# Side-chain swaps in a nanobody modelled against YwnH

The binder covered a surface of strands, flanking helices and loops on YwnH, a putative phosphinothricin acetyltransferase from *Anaeromyxobacter*. It was a 118-residue nanobody that reached this surface mainly through its CDR3 loop, with further contacts from CDR1 and CDR2. All structures and binding effects were computed, and none was measured.

Target sequence: MRVRRLEPADLDACLDLFAAVCAERRWLATEPPVDRREVRRGWEALLGTGEGTLLLAEAGAGAPPAGLAMLVGRTLPQLGMLVASGSRRQGVGDALVRAAVGWARAAGARELVLHVFPHNTAARALYAKHGFAQTAVLRRAFPRSTGERWDAIRMTKPLRAGGDGG

Starting binder: EVQLVESGGGLVQPGGSLRLSCTASGMISSINTMGWYRQAPGNQRELAATISSGGSTDYADSVKGRFTISRDKNTVYLQMNSLKPEDTAVYYCHLIEYRLGLLIRFYWGQGTQVTVSS

This is the structural model for those sequences.
């Protein structure tokens, strides 16, 4: 599994993947219909600023995207990620988290923060394995199309430049 | 549609203090980062300070120890002490709104002028 920075030529395939995961209505705050122009605009702005990055997981050069990670903020990075439904439980998430932590350390970040729905027990276990710990619950933070409001769990990983046991 | 409303700029002598404030009006995600960028004439816009909705802060080296960022929900404050002529710039409020997953939105205020002059 390769992880690399997303390039402009990857945008359409990655937007397709994002929309497909949103359509599951389980893992991400965004639900269909997905405003693809809005998402593209945000991703392009992030890639243009140097204040974050987008990472793409692929099985090999030219393979379809298996997963995505977004890091926003150089000094206080926020991590978001997804894995294609057909690629789950194949180490894609581990590769993305390792690459995200590497990027954050290289950027000099003191910590890496993410948010995850409580019912996403697979993602929570993955993050815990990589040294993230729950630091807050954001109650009823995300309205759903059904009228429900879902909680989110904040998880934080402390970082240090080189060699910290963390 | 989120709007950022800034206030607190003005003219001050070297060594003086100013306090900027910025309020995000409208509905925003509870997961966000607010802060201040500044732009002097002829220069690129640069970060001054940021604060996350979780309370984590960061500062440009040029302002550490002199500027303090704080927030109360959707209002961010920048306390600027020991001001120098080099701090003269337009200060822009900035909001990054995260939608859990991979959707982000960026917002900028109209800017407020800070002038440090004897």
């Amino acid at each position: 599994m390769r992880v690399r920075r997303l390039e402009p030529a990857d945008l359409d395939a990655c937007l397709d993947l994002f929309a497909a995961v949103c359509a599951e209505r389980r893992w991400l705050a965004t639900e269909p219909p997905v405003d693809r122009r809005e998402v593209r605009r945000g991703w392009e702005a992030l890639l243009g600023t140097g204040e974050g990055t987008l990472l793409l997981a692929e099985a090999g050069a030219g393979a379809p995207p298996a997963g995505l990670a977004m890091l926003v903020g150089r000094t206080l990075p926020q991590l978001g990620m997804l894995v294609a439904s057909g690629s789950r439980r194949q180490g894609v998430g581990d590769a993305l988290v390792r690459a995200a932590v590497g990027w954050a350390r290289a950027a000099g970040a003191r910590e890496l923060v993410l948010h995850v729905f409580p019912h996403n027990t697979a993602a929570r276990a993955l993050y815990a394995k990589h040294g993230f710990a729950q630091t807050a619950v954001l109650r009823r933070a995300f309205p759903r199309s059904t009228g429900e409001r879902w909680d989110a769990i904040r998880m934080t990983k402390p970082l240090r430049a080189g060699g910290d046991g963390g | 549609e989120v709007q950022l409303v800034e206030s607190g700029g003005g003219l001050v002598q070297p060594g003086g203090s100013l306090r900027l404030s910025c309020t995000a009006s409208g509905m925003i995600s509870s997961i966000n980062t607010m802060g201040w960028y500044r732009q002097a004439p002829g220069n690129q816009r640069e970060l001054a300070a940021t604060i996350s909705s979780g309370g984590s802060t960061d500062y440009a080296d040029s302002v550490k120890g002199r500027f303090t960022i704080s927030r109360d929900k959707n209002t961010v404050y920048l306390q600027m002490n020991s001001l120098k002529p080099e701090d003269t710039a337009v200060y822009y409020c900035h909001l990054i709104e995260y939608r859990l997953g991979l959707l982000i939105r960026f917002y900028w205020g109209q800017g407020t002028q800070v002038t440090v002059s004897s």

Residues were numbered sequentially along each chain, not by an antibody scheme. Each candidate carried two swaps in the binder and was compared with the parent sequence, the best design up to that point. Swaps were carried forward only where stated.

## L100G and R105H

Where L100G and R105H were made, the binder's predicted affinity slipped. In the parent's CDR3, Leu100 had rested against target His115, Val116, Phe117 and Phe142, and Arg105 had formed a salt bridge with target Glu38. The candidate could not be placed reliably, but glycine's lack of a side chain plausibly cost that hydrophobic contact.

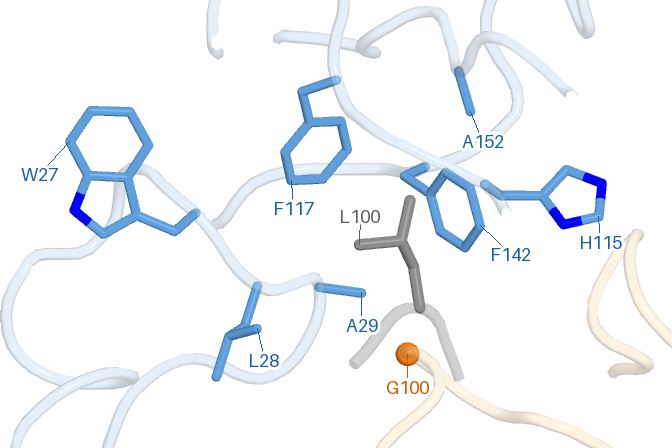
L100G, laid onto the parent's pose, is shown near target His115, Phe117 and Phe142, with the old side chain gray, the new residue orange and target residues blue. Dashes in these pictures mark polar contacts in a single prediction; the discussion ignores those that don't recur across predictions.

## T57R and I104P

Once T57R and I104P were introduced, the nanobody became a weaker binder in the model. The backbone of CDR2 Thr57 had hydrogen-bonded to target Arg110, and CDR3 Ile104 had lain against target Gly42, Leu46, Met70 and Val72. No dependable pose emerged. Proline may have distorted the loop, or the new arginine may have repelled Arg110.

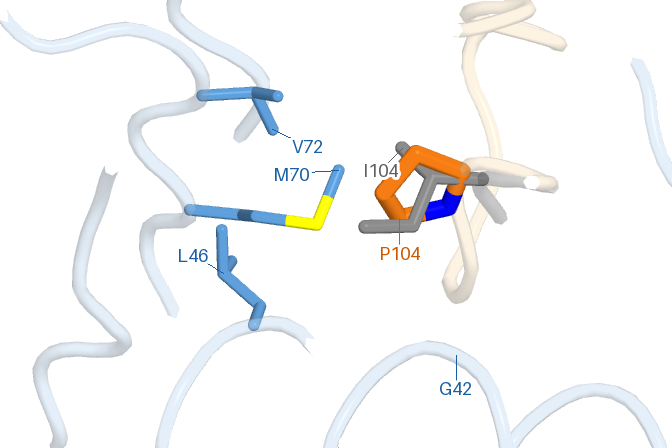
I104P, laid onto the parent's pose, is shown with target Gly42, Leu46, Met70 and Val72.

## S30F and L103Y

Under S30F and L103Y, predicted binding was far better. In CDR1, Phe30 settled against target Ala141, which serine had only grazed. In CDR3, Tyr103 kept leucine's contacts with target Glu38 and Val39 and added a hydrogen bond to Glu38. Either gain could have contributed, and both swaps entered the parent sequence.

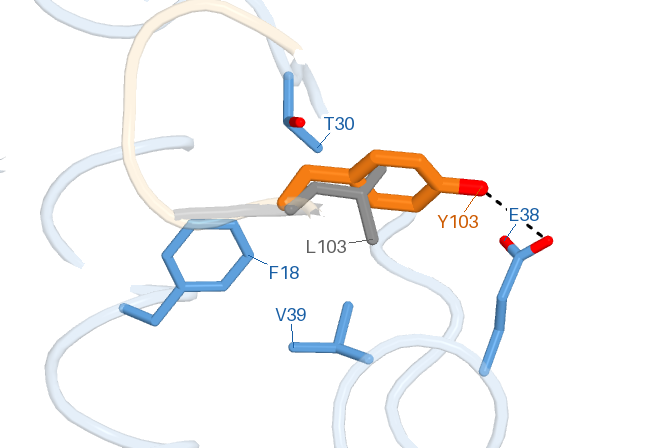
L103Y is shown with target Phe18, Thr30, Glu38 and Val39.

## Y103R and R105H

With Y103R and R105H, the binder was predicted to bind about as well as before. Arg103 gave up tyrosine's contact with target Val39 but formed a salt bridge with target Glu38, while His105 traded arginine's salt bridge for a hydrogen bond to the same glutamate. The positive charge had in effect moved along the loop, which may explain the even result.

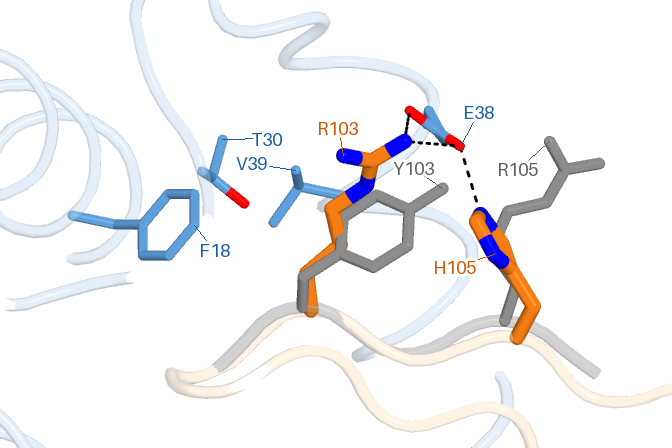
Y103R and R105H are shown near target Glu38 and Val39.

## I31N and Y98S

Our model estimated that I31N and Y98S greatly diminished binding. CDR1 Ile31 had touched target His115, Leu138 and Phe142, whereas asparagine offered only a hydrogen bond to target Gln78. In CDR3, serine lost Tyr98's contact with target Val72 and scarcely reached Gln78. The polar replacements probably left hydrophobic surface uncovered.

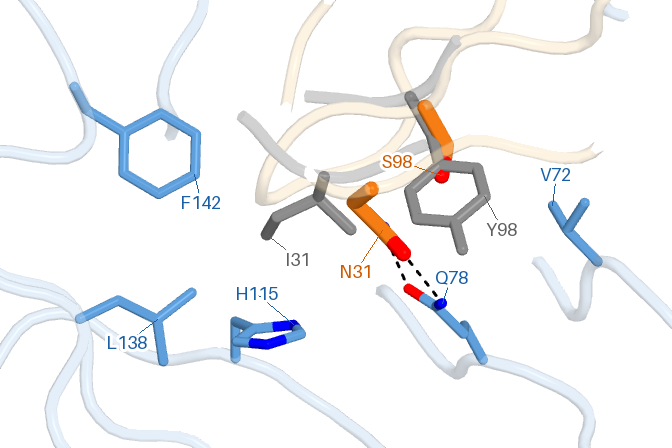
I31N and Y98S are shown with target Val72, Gln78, His115, Leu138 and Phe142.

## L100P and F106H

Were the binder to take on L100P and F106H, the predicted result would be a large loss of binding. Leu100 had shared a backbone hydrogen bond with target Ala29, and CDR3 Phe106 had covered target Ala45 and Leu46. The pose became uncertain, but both swaps were plausible causes: proline lacks a backbone NH, and histidine is more polar than phenylalanine.

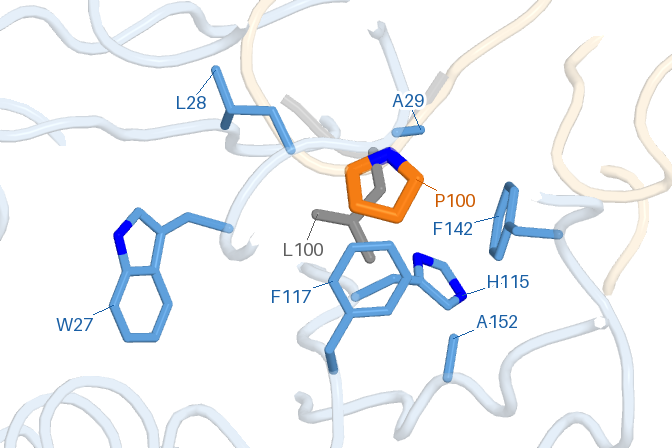
L100P is shown near target Ala29, His115, Phe117 and Phe142.

## G54E and S56G

Where G54E and S56G were made in CDR2, predicted affinity climbed. Gly54 had been marginally in reach of target Arg154, whereas glutamate formed a salt bridge with it and a hydrogen bond to target Gln78. Binder position 56 only brushed target Leu76 before and after. The new charge pair was the likelier cause, though it was not tested alone. Both swaps joined the parent sequence.

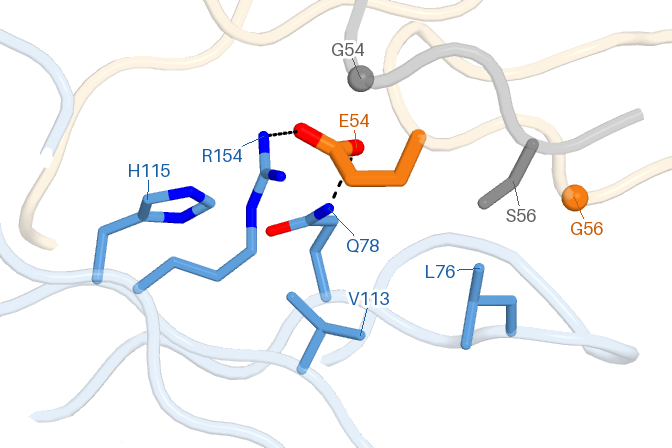
G54E and S56G are shown near target Leu76, Gln78 and Arg154.

## D58E and Y103H

Once D58E and Y103H were introduced, the nanobody became a weaker binder by prediction. CDR2 Asp58 had hydrogen-bonded to the backbone of target Arg74 and Thr75; the longer glutamate still bonded to Thr75 but lost those backbone bonds. His103 kept a hydrogen bond to target Glu38 and added one to target Thr30, so the contacts pointed more toward position 58.

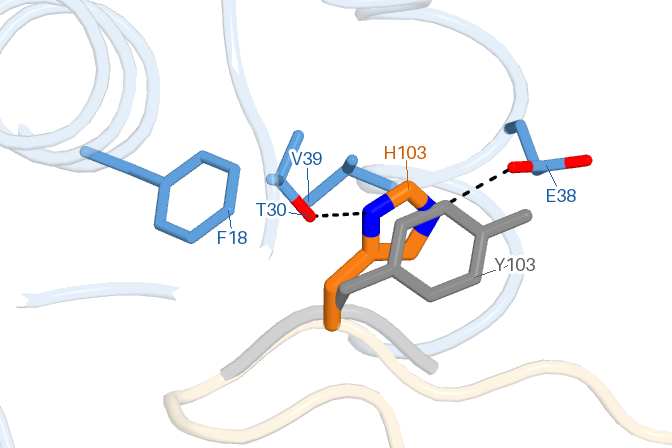
Y103H is shown with target Phe18, Thr30, Glu38 and Val39.

## E54G and Y103L

Under E54G and Y103L, modelled binding was far worse. Both swaps restored starting residues. Gly54 lost the bonds to target Arg154 and Gln78, and Leu103 still touched target Glu38 and Val39 but could not hydrogen-bond to the glutamate. This supported a role for those polar contacts without separating them.

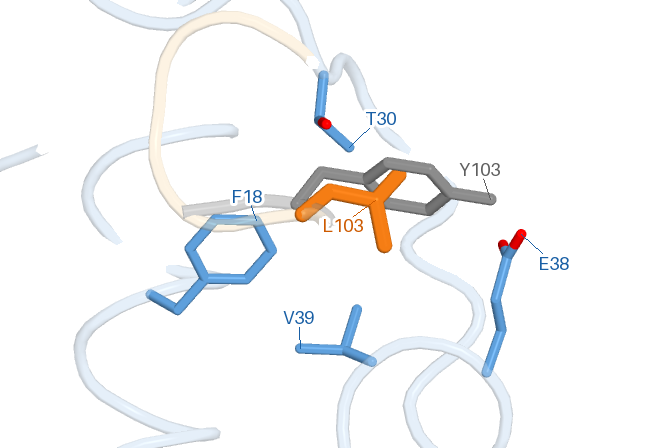
Y103L is shown with target Phe18, Thr30, Glu38 and Val39.

## G56T and I104Q

With G56T and I104Q, the binder was predicted to bind far worse. Thr56 made no lasting contact, where glycine had made little. Ile104 had fitted among target Gly42, Trp43, Leu46, Met70 and Val72, and glutamine retained only Met70. A polar amide probably suited this hydrophobic patch poorly.

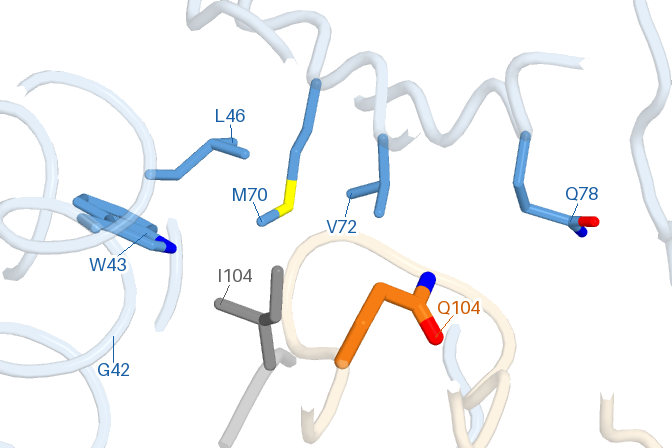
I104Q is shown with target Gly42, Trp43, Leu46, Met70 and Val72.

## G101R and Y103F

Our model estimated that G101R and Y103F diminished binding. CDR3 position 101 went from skimming target Leu28 to skimming target Met70. Phe103 added contacts with target Phe18 and Val34 but lacked the hydroxyl that had bonded to Glu38. Binder Leu100 also lost its hold on target Ala29 and His115, so the bulky arginine may have displaced the loop.

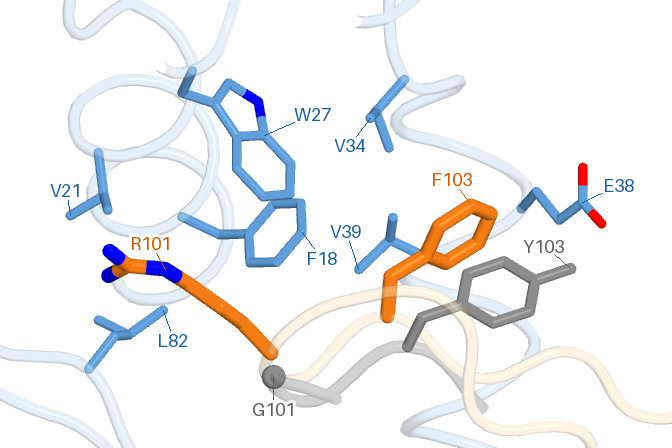
G101R and Y103F are shown near target Phe18, Val34, Glu38 and Val39.

## D58N and R105N

Were the binder to take on D58N and R105N, a large loss of binding would be expected. Asn58 lost aspartate's hydrogen bonds to target Arg74 and Thr75, and Asn105 replaced the salt bridge to target Glu38 with a hydrogen bond. Each swap removed a charge, and either could have mattered.

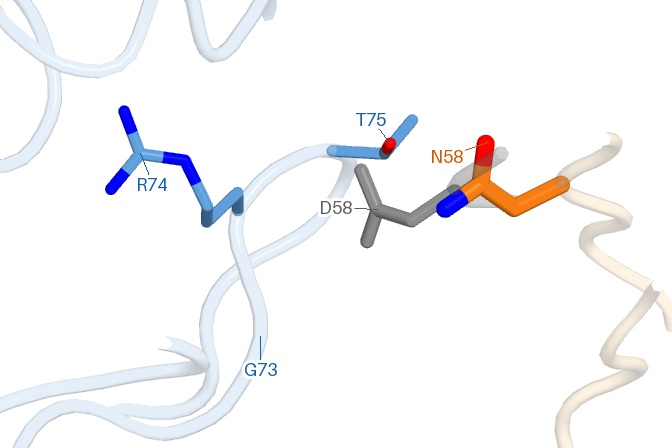
D58N is shown with target Gly73, Arg74 and Thr75.

## L102D and R105Q

Where L102D and R105Q were made, predicted affinity fell steeply. CDR3 Leu102 had occupied a pocket lined by target Phe18, Trp43, Leu68, Met70, Gly80, Met81 and Leu82. The model found no trustworthy placement for the candidate. Burying a carboxylate in that pocket would probably be costly, and glutamine could not keep Arg105's salt bridge to target Glu38.

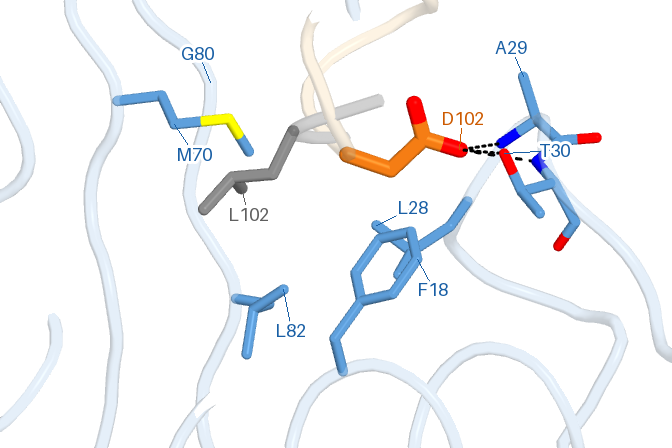
L102D is shown near target Phe18, Met70, Gly80 and Leu82.

## E54D and L100G

Once E54D and L100G were introduced, the nanobody became a weaker binder in the calculation. The shorter Asp54 kept the salt bridge to target Arg154 but lost the bond to Gln78. Gly100 made a backbone hydrogen bond to target Thr30 in place of Ala29 and lost leucine's contacts with His115, Val116, Phe117 and Phe142, probably the greater cost.

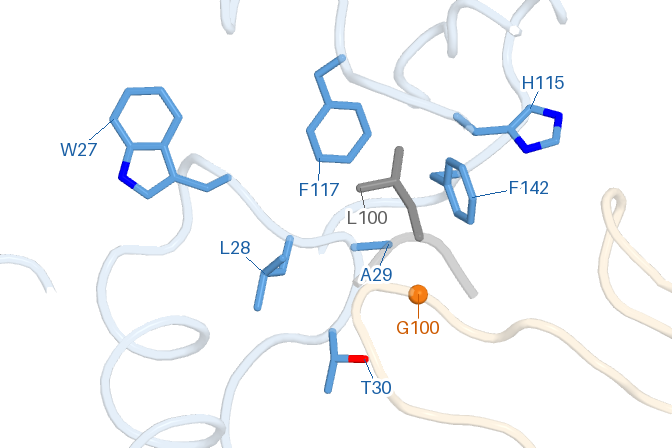
L100G is shown with target Ala29, Thr30, His115, Phe117 and Phe142.

## L100N and Y103D

Under L100N and Y103D, predicted binding was far worse. Asn100 touched only target Ala29, leaving the aromatic cluster that leucine had covered. Asp103 retained target Val39 but lost tyrosine's contacts with Glu38, whose like charge probably repelled it.

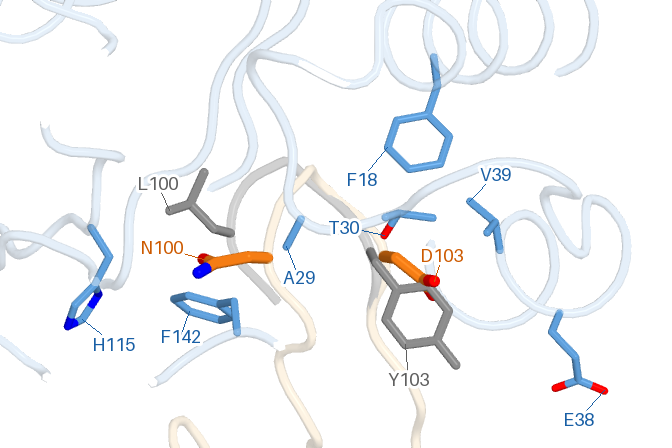
L100N and Y103D are shown with target Ala29, Glu38, Val39, His115 and Phe142.

## T33I and I104V

With T33I and I104V, the binder was predicted to bind better. In CDR1, Thr33 had made no stable contact, whereas isoleucine reached target Val72. The smaller Val104 stayed against target Gly42 and Met70 but released Trp43, Leu46 and Val72. Cover of Val72 thus passed between loops, although the contacts did not clearly explain the net gain. Both swaps were carried into the parent sequence.

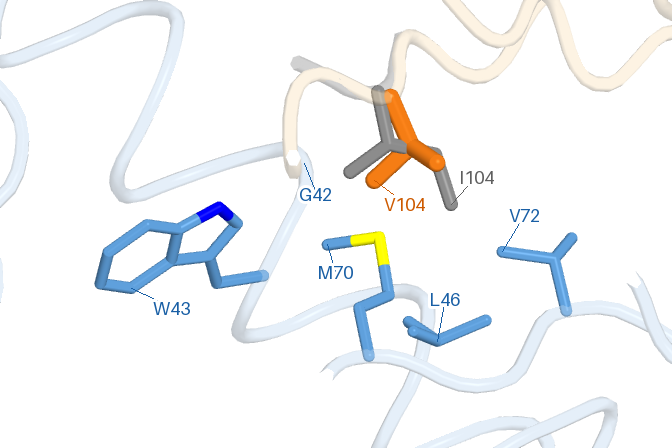
I104V is shown with target Gly42, Trp43, Leu46, Met70 and Val72.

## D58N and R99N

Our model estimated that D58N and R99N sharply diminished binding. Asn58 again lost aspartate's hydrogen bonds to target Thr75. In CDR3, Asn99 gained a contact with target Ala29 and a hydrogen bond to Thr30, both of which arginine had hardly reached. Position 58 was therefore the likelier source of the loss.

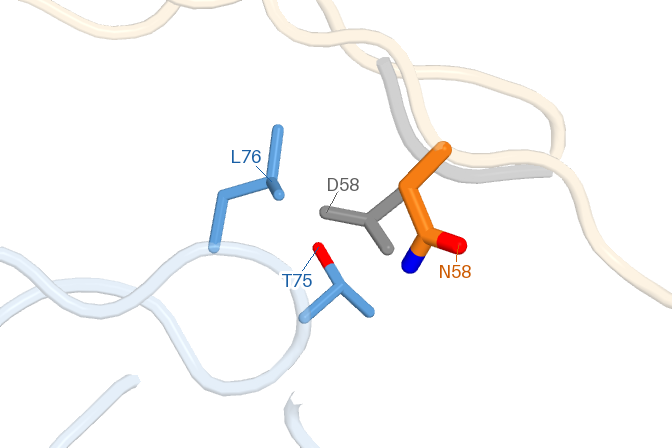
D58N is shown with target Thr75 and Leu76, with the parent laid onto the candidate's pose.

## Y98R and L102V

Were the binder to take on Y98R and L102V, the predicted result would be essentially no change in binding. Arg98 preserved tyrosine's contacts with target Met70 and Val72, presumably through its long aliphatic stem, and hydrogen-bonded to target Gln78. Val102 lost target Ala69, Gly80 and Met81 but stayed in the pocket and kept the backbone bond to Trp43. The parent sequence was retained.

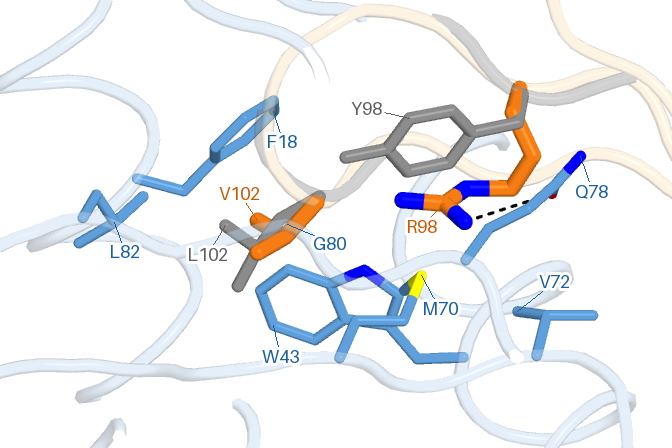
Y98R and L102V are shown with target Phe18, Trp43, Met70, Val72, Gln78 and Leu82.

## The resulting design

The best design carried S30F, T33I, G54E, S56G, L103Y and I104V. It was predicted to bind far better than the starting binder, and its interface was modelled with confidence.

Final binder: EVQLVESGGGLVQPGGSLRLSCTASGMISFINIMGWYRQAPGNQRELAATISSEGGTDYADSVKGRFTISRDKNTVYLQMNSLKPEDTAVYYCHLIEYRLGLYVRFYWGQGTQVTVSS

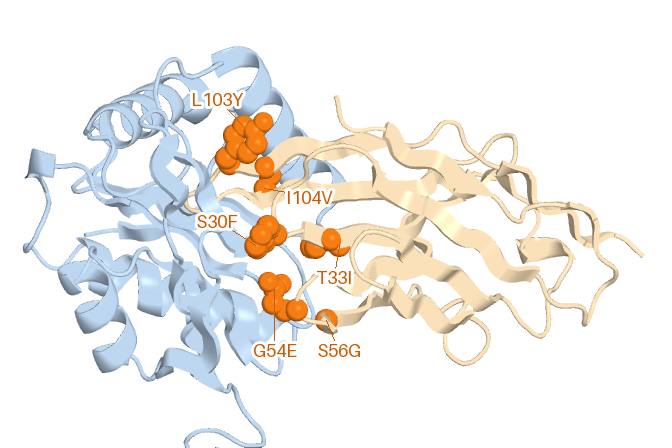
The final complex is shown with the target pale blue, the binder pale orange and the side chains that differ from the start as orange spheres.

## What the predictions favored

Because swaps came in pairs, each single-position preference was an inference. The predictions favored a hydrophobic CDR3 core: leucine at binder position 100 against target His115, Phe117 and Phe142, and leucine or valine at 102 in the pocket around target Phe18, Met70 and Leu82. Valine or isoleucine suited 104 beside target Met70, as did tyrosine or arginine at 98 over target Val72. Binder Phe30, Ile31, Ile33 and Phe106 extended the nonpolar cover.

Around that core, the model favored complementary polar groups: glutamate at binder position 54 for target Arg154, and aspartate at 58 for the target loop at Thr75. Target Glu38 was best met by binder Tyr103 and Arg105, with Arg103 and His105 a comparable pairing.

The swaps to avoid, on these predictions, were glycine, proline or asparagine at binder position 100, proline or glutamine at 104, an acid at 102 or 103, small polar residues at 31 and 98 together, and replacement of Asp58 by asparagine or glutamate.